# Fitting a Minibinder to a P-II Protein

How do you hold on to a surface that is both oily and acidic? Our site, on a nitrogen regulatory protein of the P-II family from Pseudomonadota, mixes aliphatic and aromatic side chains with carboxylates. A binder has to cover the nonpolar parts without burying charges that have no partner.

Here is the target: MNAIAQRLLTIVCESVLEPFLEEELPKLGVHGYTITDARGLGSHGRRSGAWRKEGNIRVEILCDEALAEVIVTHLRAEYERDYGLLIFSAPVQVHSA

And here is our starting minibinder, 80 residues long: MSERYRRILRRARLIKDPEARGFVHWALRAAVMGAAENPDLTAEELSFNFDVDESEYIRVRLTKLEDGRYRAEIEVVEKQ

Structure prediction before any mutation:
């Protein structure tokens, strides 16, 4: 099986966005993605009596260039102004089905 | 996901205290997901109000479940 060229789109954002992304990504045509918890120095509420930390998530999506552009455009329009959002992508070879 | 939760997401940005904003973010996620852990809390029931602006506040009500997680009810409330 020859490898299939795609892009790995990575989104790092505040955890509060997770359920909204889970609703929105399928509507944009995304059929698979992975979400992992992420730690780092971010715009978290630092220390509170009720809270220790608000986390970040890392979302990874394998997609072609056209879909990647749709996702990036949507996320920037909806979230970039109000929330921490880091989006980047790289070409990858997909070796599995 | 109801439009009510999206409205809360947008309103939570207006909370200036970062600790209060972080709490509201956690509560919103807990409400959407059904329940969430919070090891910093011990009470069986909790209620909080967070000013957004002169006309609205966000109300958070937490109920501790038998498994120790909290169910959250969260809403935007108009001031009288």
């Amino acid at each position: 099986m020859n490898a299939i060229a795609q892009r790995l789109l990575t989104i790092v954002c505040e955890s509060v966005l997770e359920p909204f992304l889970e609703e929105e990504l399928p509507k944009l045509g995304v059929h698979g993605y992975t979400i992992t918890d992420a730690r780092g120095l971010g715009s978290h509420g630092r220390r509170s009596g009720a809270w220790r930390k608000e986390g970040n998530i890392r979302v990874e999506i394998l997609c072609d260039e056209a879909l990647a552009e749709v996702i990036v455009t949507h996320l920037r329009a909806e979230y970039e102004r109000d929330y921490g959002l880091l989006i980047f992508s790289a070409p990858v070879q997909v070796h599995s089905a | 996901m109801s439009e009510r939760y999206r409205r809360i997401l947008r309103r939570a940005r207006l909370i200036k205290d970062p600790e209060a904003r972080g709490f509201v973010h956690w509560a919103l996620r807990a409400a959407v997901m059904g329940a969430a852990e919070n090891p910093d809390l011990t009470a069986e029931e909790l209620s909080f109000n967070f000013d957004v602006d002169e006309s609205e506040y966000i109300r958070v009500r937490l109920t501790k479940l038998e498994d120790g997680r909290y169910r959250a009810e969260i809403e935007v409330v108009e001031k009288q």

Every structure and every change in binding you will meet is a prediction, and none is a measurement. We compare each mutant with the best design so far, which we call the reference. Substitutions are always in the binder. At the outset, the model cannot place the binder on the target with confidence.

## The first helix and a binder loop

With R6Y, predicted binding improves. We now have a credible complex, in which Y6, on the binder's first helix, lies against the target's F20 and E24 and hydrogen-bonds to E24. Tyrosine plausibly suits this mixed spot by offering a ring to the phenylalanine and a hydroxyl to the carboxylate. This mutant becomes the reference.

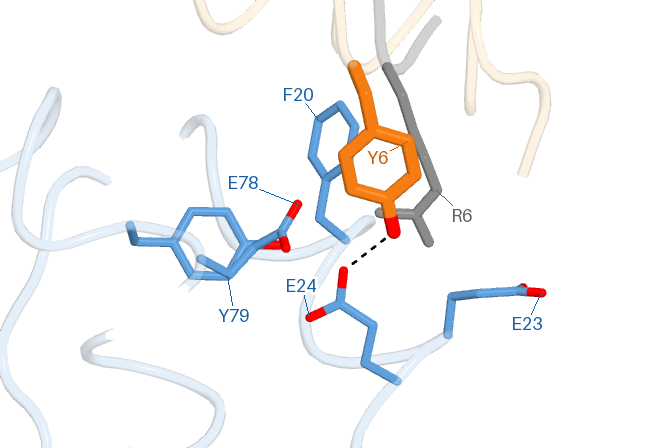
R6Y near target F20, E23, E24, E78 and Y79, with the old side chain in gray, the new one in orange and target residues in blue. In every panel, a dashed line is a polar contact in that particular model; the text counts only contacts that most of the models share.

Mutant E37F, set against the target, shows a predicted loss in affinity. The loop residue E37 has no lasting contact with the target, yet with phenylalanine there the placement becomes uncertain. The contacts do not tell us why. We keep the glutamate.

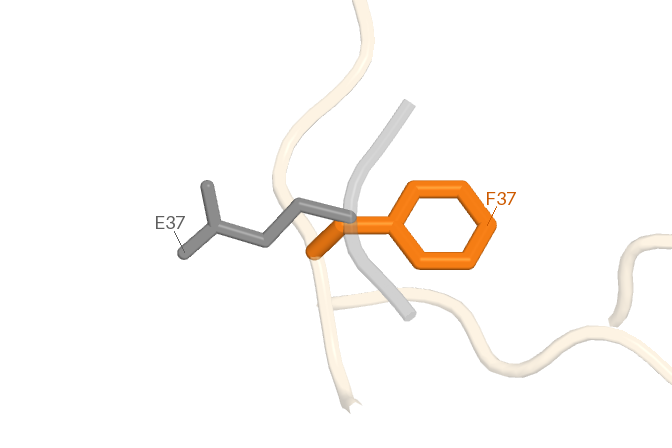
E37F, with no target residue close enough to draw.

Per the model, L14K probably leaves affinity unchanged. Neither leucine nor lysine at this first-helix position engages the target steadily, so the added charge has no evident partner. The reference stays.

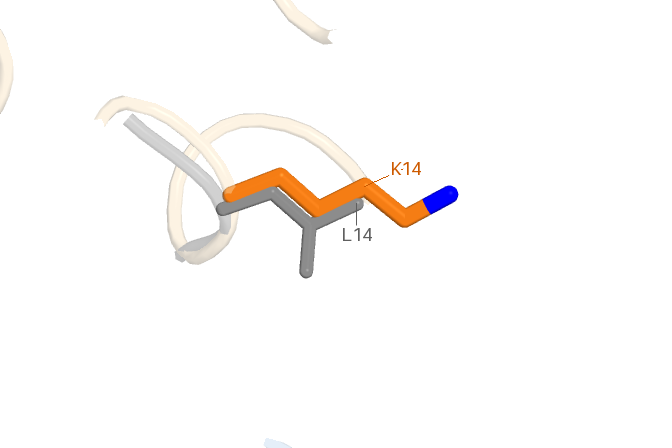
L14K, with no target residue within drawing range.

## The two helices and the surface around target V16

After H25K/V32A/N38D, modelled binding moves upward from the reference. On the second helix, H25 touches the target's V16, E54 and Y83 and hydrogen-bonds to Y83. K25 keeps only V16 of these, but forms a salt bridge with target E14. The smaller A32 still meets target P19, as valine does. In the loop, N38 merely grazes target R52, whereas D38 pairs with its charge.

The neighbors adjust too. Binder R13 moves its salt bridge from target E14 to D82 and loses a hydrogen bond to the D82 backbone. Binder L28 and R29 pick up target V16 and S15, respectively, while Y6 stops leaning on E24 but keeps the hydrogen bond. Better charge pairing is a reasonable explanation, though we cannot credit any one substitution. All three go forward.

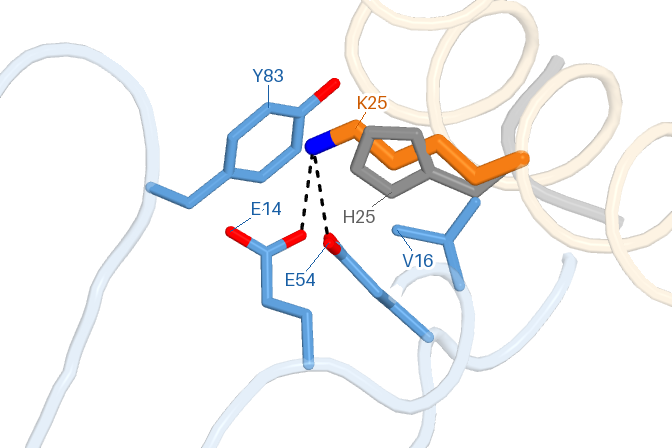
H25K beside target E14, V16, E54 and Y83.

For L9H, predicted affinity is far lower than the reference's. L9, on the first helix, nestles among the target's V16, L17, F20 and Y83, and its backbone hydrogen-bonds to Y83. With histidine, the model no longer settles on a complex. A polar ring is presumably a poor match for that oily pocket, and we retain leucine.

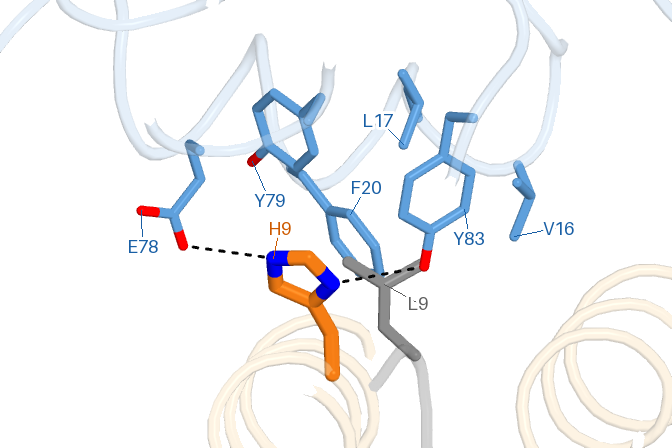
L9H among target V16, L17, F20, E78, Y79 and Y83.

## The target's W51 loop and the binder's strand

Carrying E19F, the binder is expected to bind about as well as the reference. E19, on the second helix, rests against target A50, while the phenylalanine only brushes A50 and W51. The ring apparently finds little to bury itself against, and we do not adopt it.

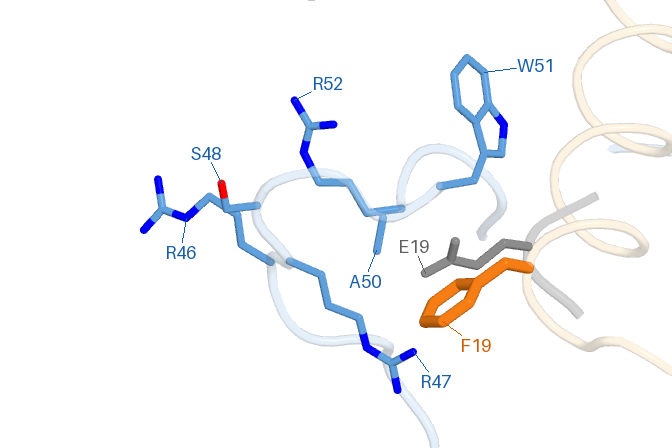
E19F near target R46, R47, S48, A50, W51 and R52.

With F48A, computed binding strengthens. This position is on the binder's first strand, and neither side chain makes a steady contact with the target. Removing the ring may act through the binder's own fold, but the interface offers no explanation. A48 joins the reference.

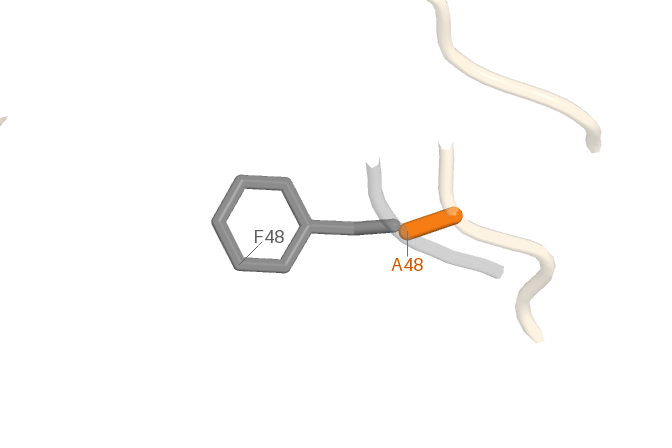
F48A, with no target residue near enough to show.

Mutant F23Y gives essentially no change in predicted affinity. F23, on the second helix, lies against target W51, and tyrosine fails to maintain that contact. Since losing it costs nothing discernible, this aromatic pairing may be a minor one. F23 stays.

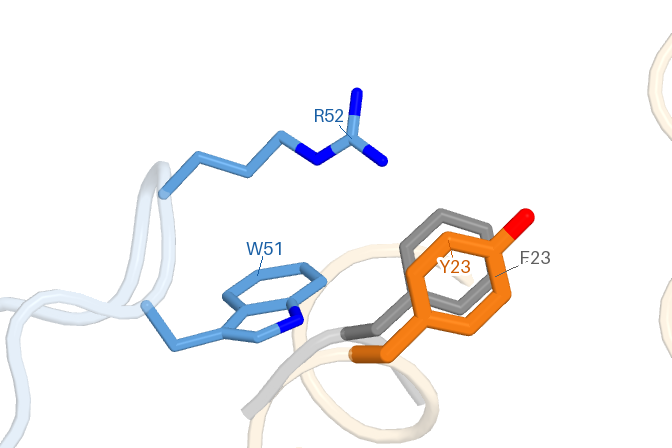
F23Y beside target W51 and R52.

## The face that meets target F20 and Y83

Per the model, M1Y/Y6V/E19F probably lowers affinity a great deal. In the reference, binder M1 covers the target's P19, F20 and E23, with a hydrogen bond from its backbone to E23. Y6 touches F20 and bonds to E24, and E19 by now has no steady partner. The mutant has no dependable placement. Because E19F alone is neutral in an earlier reference, suspicion falls on the two substitutions beside F20, but we cannot separate them. We keep none of the three.

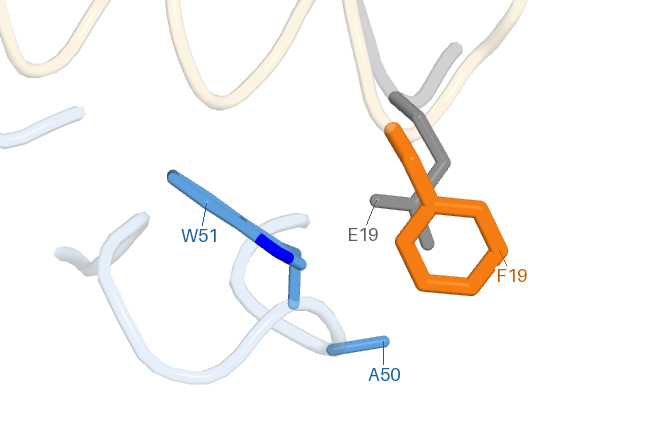
E19F, one of this mutant's three substitutions, near target A50 and W51.

After L9A, modelled binding moves sharply downward. Leucine's contacts with target V16, L17, F20 and Y83 give way to an uncertain complex. Alanine is nonpolar and comfortable in a helix, so the likely trouble is that a methyl group leaves the pocket underfilled. The reference is unchanged.

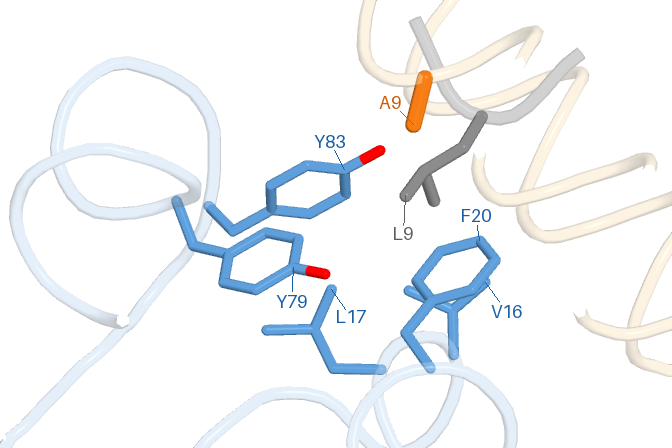
L9A facing target V16, L17, F20, Y79 and Y83.

For L9P, expected affinity is much lower, and the model cannot dock the mutant reliably. Proline lacks leucine's reach into the pocket. It may also distort the helix just where the backbone bonds to target Y83. We set it aside.

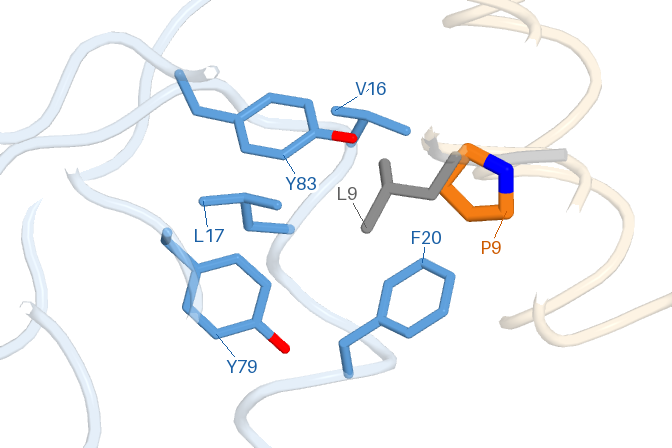
L9P, laid onto the earlier design's pose, with target V16, L17, F20, Y79 and Y83.

Carrying L9W, the design is probably a far weaker binder than the reference. Tryptophan has ample hydrophobic surface, yet no convincing complex replaces the one built around leucine. We infer that the pocket selects for shape and cannot take a broad, rigid indole. Leucine remains.

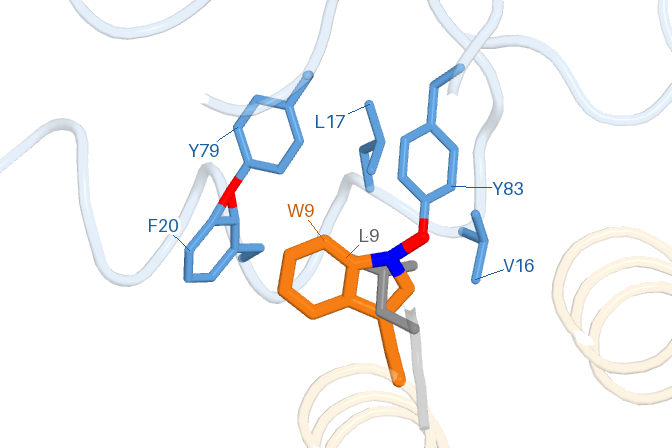
L9W amid target V16, L17, F20, Y79 and Y83.

With R13P, predicted binding improves greatly. By this stage R13, on the first helix, simply lies against target D82, without its earlier salt bridge. Proline touches both D82 and Y83. Meanwhile binder L9 gains target Y79, and binder K25 gains Y83. A compact, rigid residue may let both helices seat more closely around these tyrosines. Notice that proline fares very differently just four positions from L9. This mutant is our new reference.

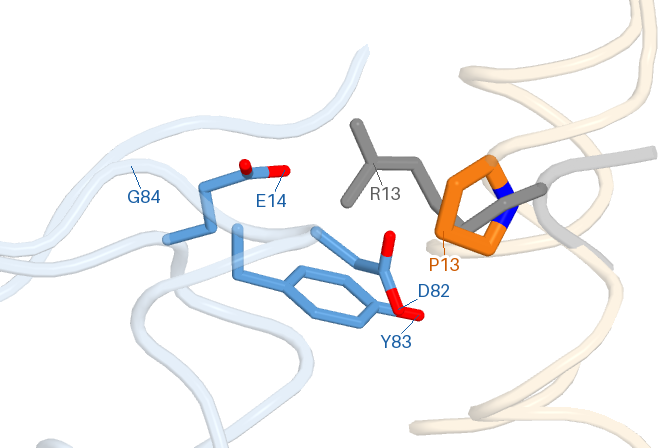
R13P near target E14, D82, Y83 and G84.

Mutant L9V shows a large loss in computed affinity. Leucine now contacts target V16, L17, F20, Y79 and Y83, whereas valine leaves the binder without a clear position. It is only one carbon smaller, but it branches nearer the backbone, which probably shortens its reach and suits the helix less well. We stay with leucine.

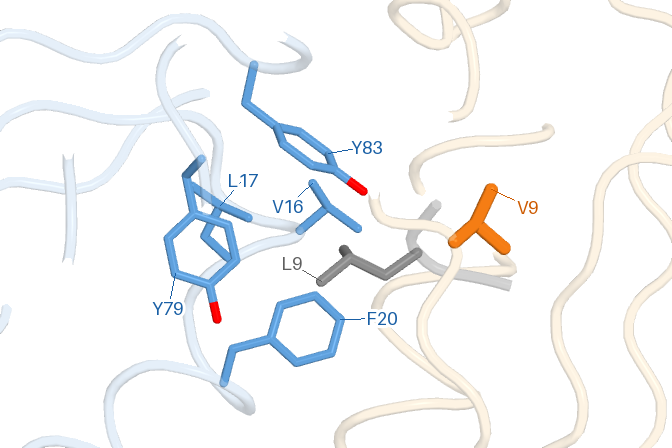
L9V facing target V16, L17, F20, Y79 and Y83.

## Strand, pocket and loop

Per the model, L46Q probably does not alter affinity. On the binder's first strand, neither leucine nor glutamine holds a contact with the target, so the change in polarity seems to pass unnoticed. We do not carry it forward.

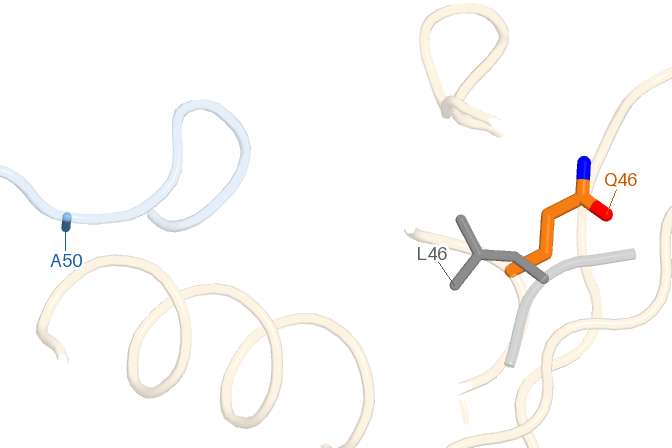
L46Q with target A50.

After L9N, predicted binding falls far below the reference. Asparagine branches much as leucine does, but the model loses its confident placement in the pocket lined by target V16, L17, F20, Y79 and Y83. Burying an amide among those side chains would likely cost hydrogen bonds to water with little in return. L9 stays.

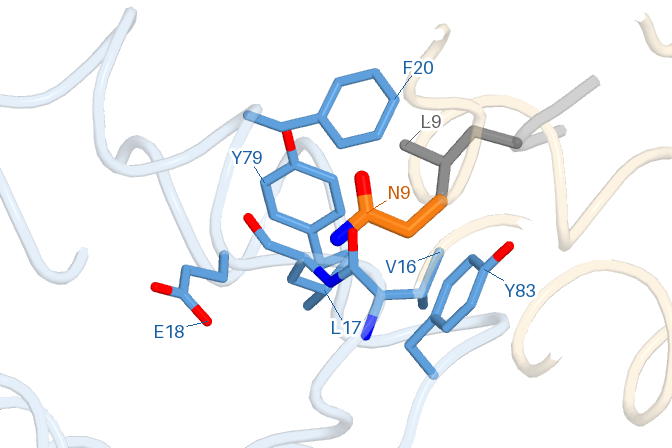
L9N, laid onto the earlier design's pose, with target V16, L17, E18, F20, Y79 and Y83.

For E37D, modelled affinity is similar to the reference's. Neither acid at this loop position steadily touches the target. Binder R29 loses its contact with target P19, at no evident cost. Keeping the charge is tolerated here, unlike the earlier switch to a ring, and the reference stands.

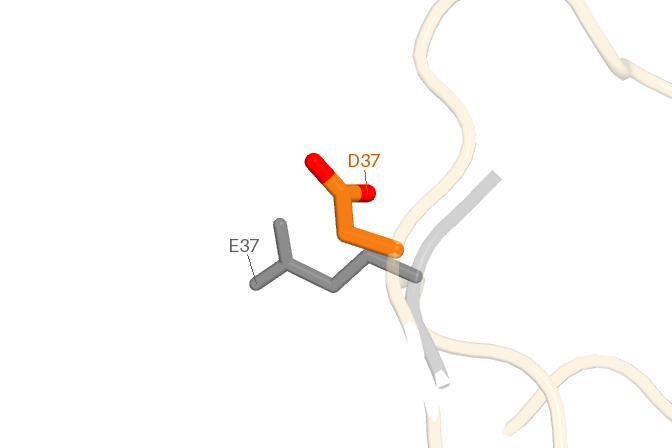
E37D, with no target residue close enough to draw.

## What this target wants

Our best design carries R6Y/R13P/H25K/V32A/N38D/F48A. It has a confidently modelled interface and is predicted to bind far better than the start.

Here is its sequence: MSERYYRILRRAPLIKDPEARGFVKWALRAAAMGAAEDPDLTAEELSANFDVDESEYIRVRLTKLEDGRYRAEIEVVEKQ

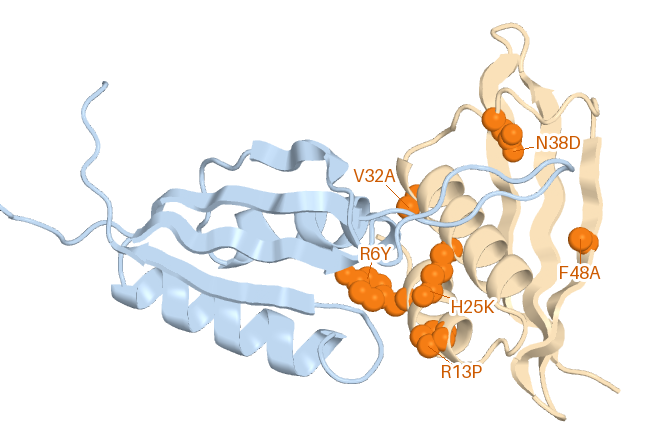
The whole final complex, with the target in pale blue, the binder in pale orange and side chains that differ from the start as orange spheres.

Above all, the predictions favor leucine at binder position 9, filling the pocket formed by target V16, L17, F20, Y79 and Y83. Around it, they favor a compact proline at 13 against target D82 and Y83, and a tyrosine at 6 that spans oily F20 and acidic E24. Binder M1 and Y5 add further cover over F20.

On the second helix, the favored design offers positive charges to the target's acids, K25 to E14 and R29 to E18. Nonpolar L28, A32 and M33 spread over the target's V16, P19 and F20, while F23 and W26 meet its W51 and R52. Of these binder residues, only F23 is probed on its own, so the individual worth of the others is unknown. The same goes for D38, whose salt bridge to target R52 is absent from the final interface. Away from the contact surface, the predictions also prefer alanine at 48.

What should you avoid? The predictions argue against smaller, bulkier or polar replacements for L9, against M1Y/Y6V/E19F as a set, and against phenylalanine at 37. They offer no reward for the substitutions tried singly at 14, 19, 23 and 46. They favor fitting the hydrophobic pocket closely, with polar partners for the acids around its rim.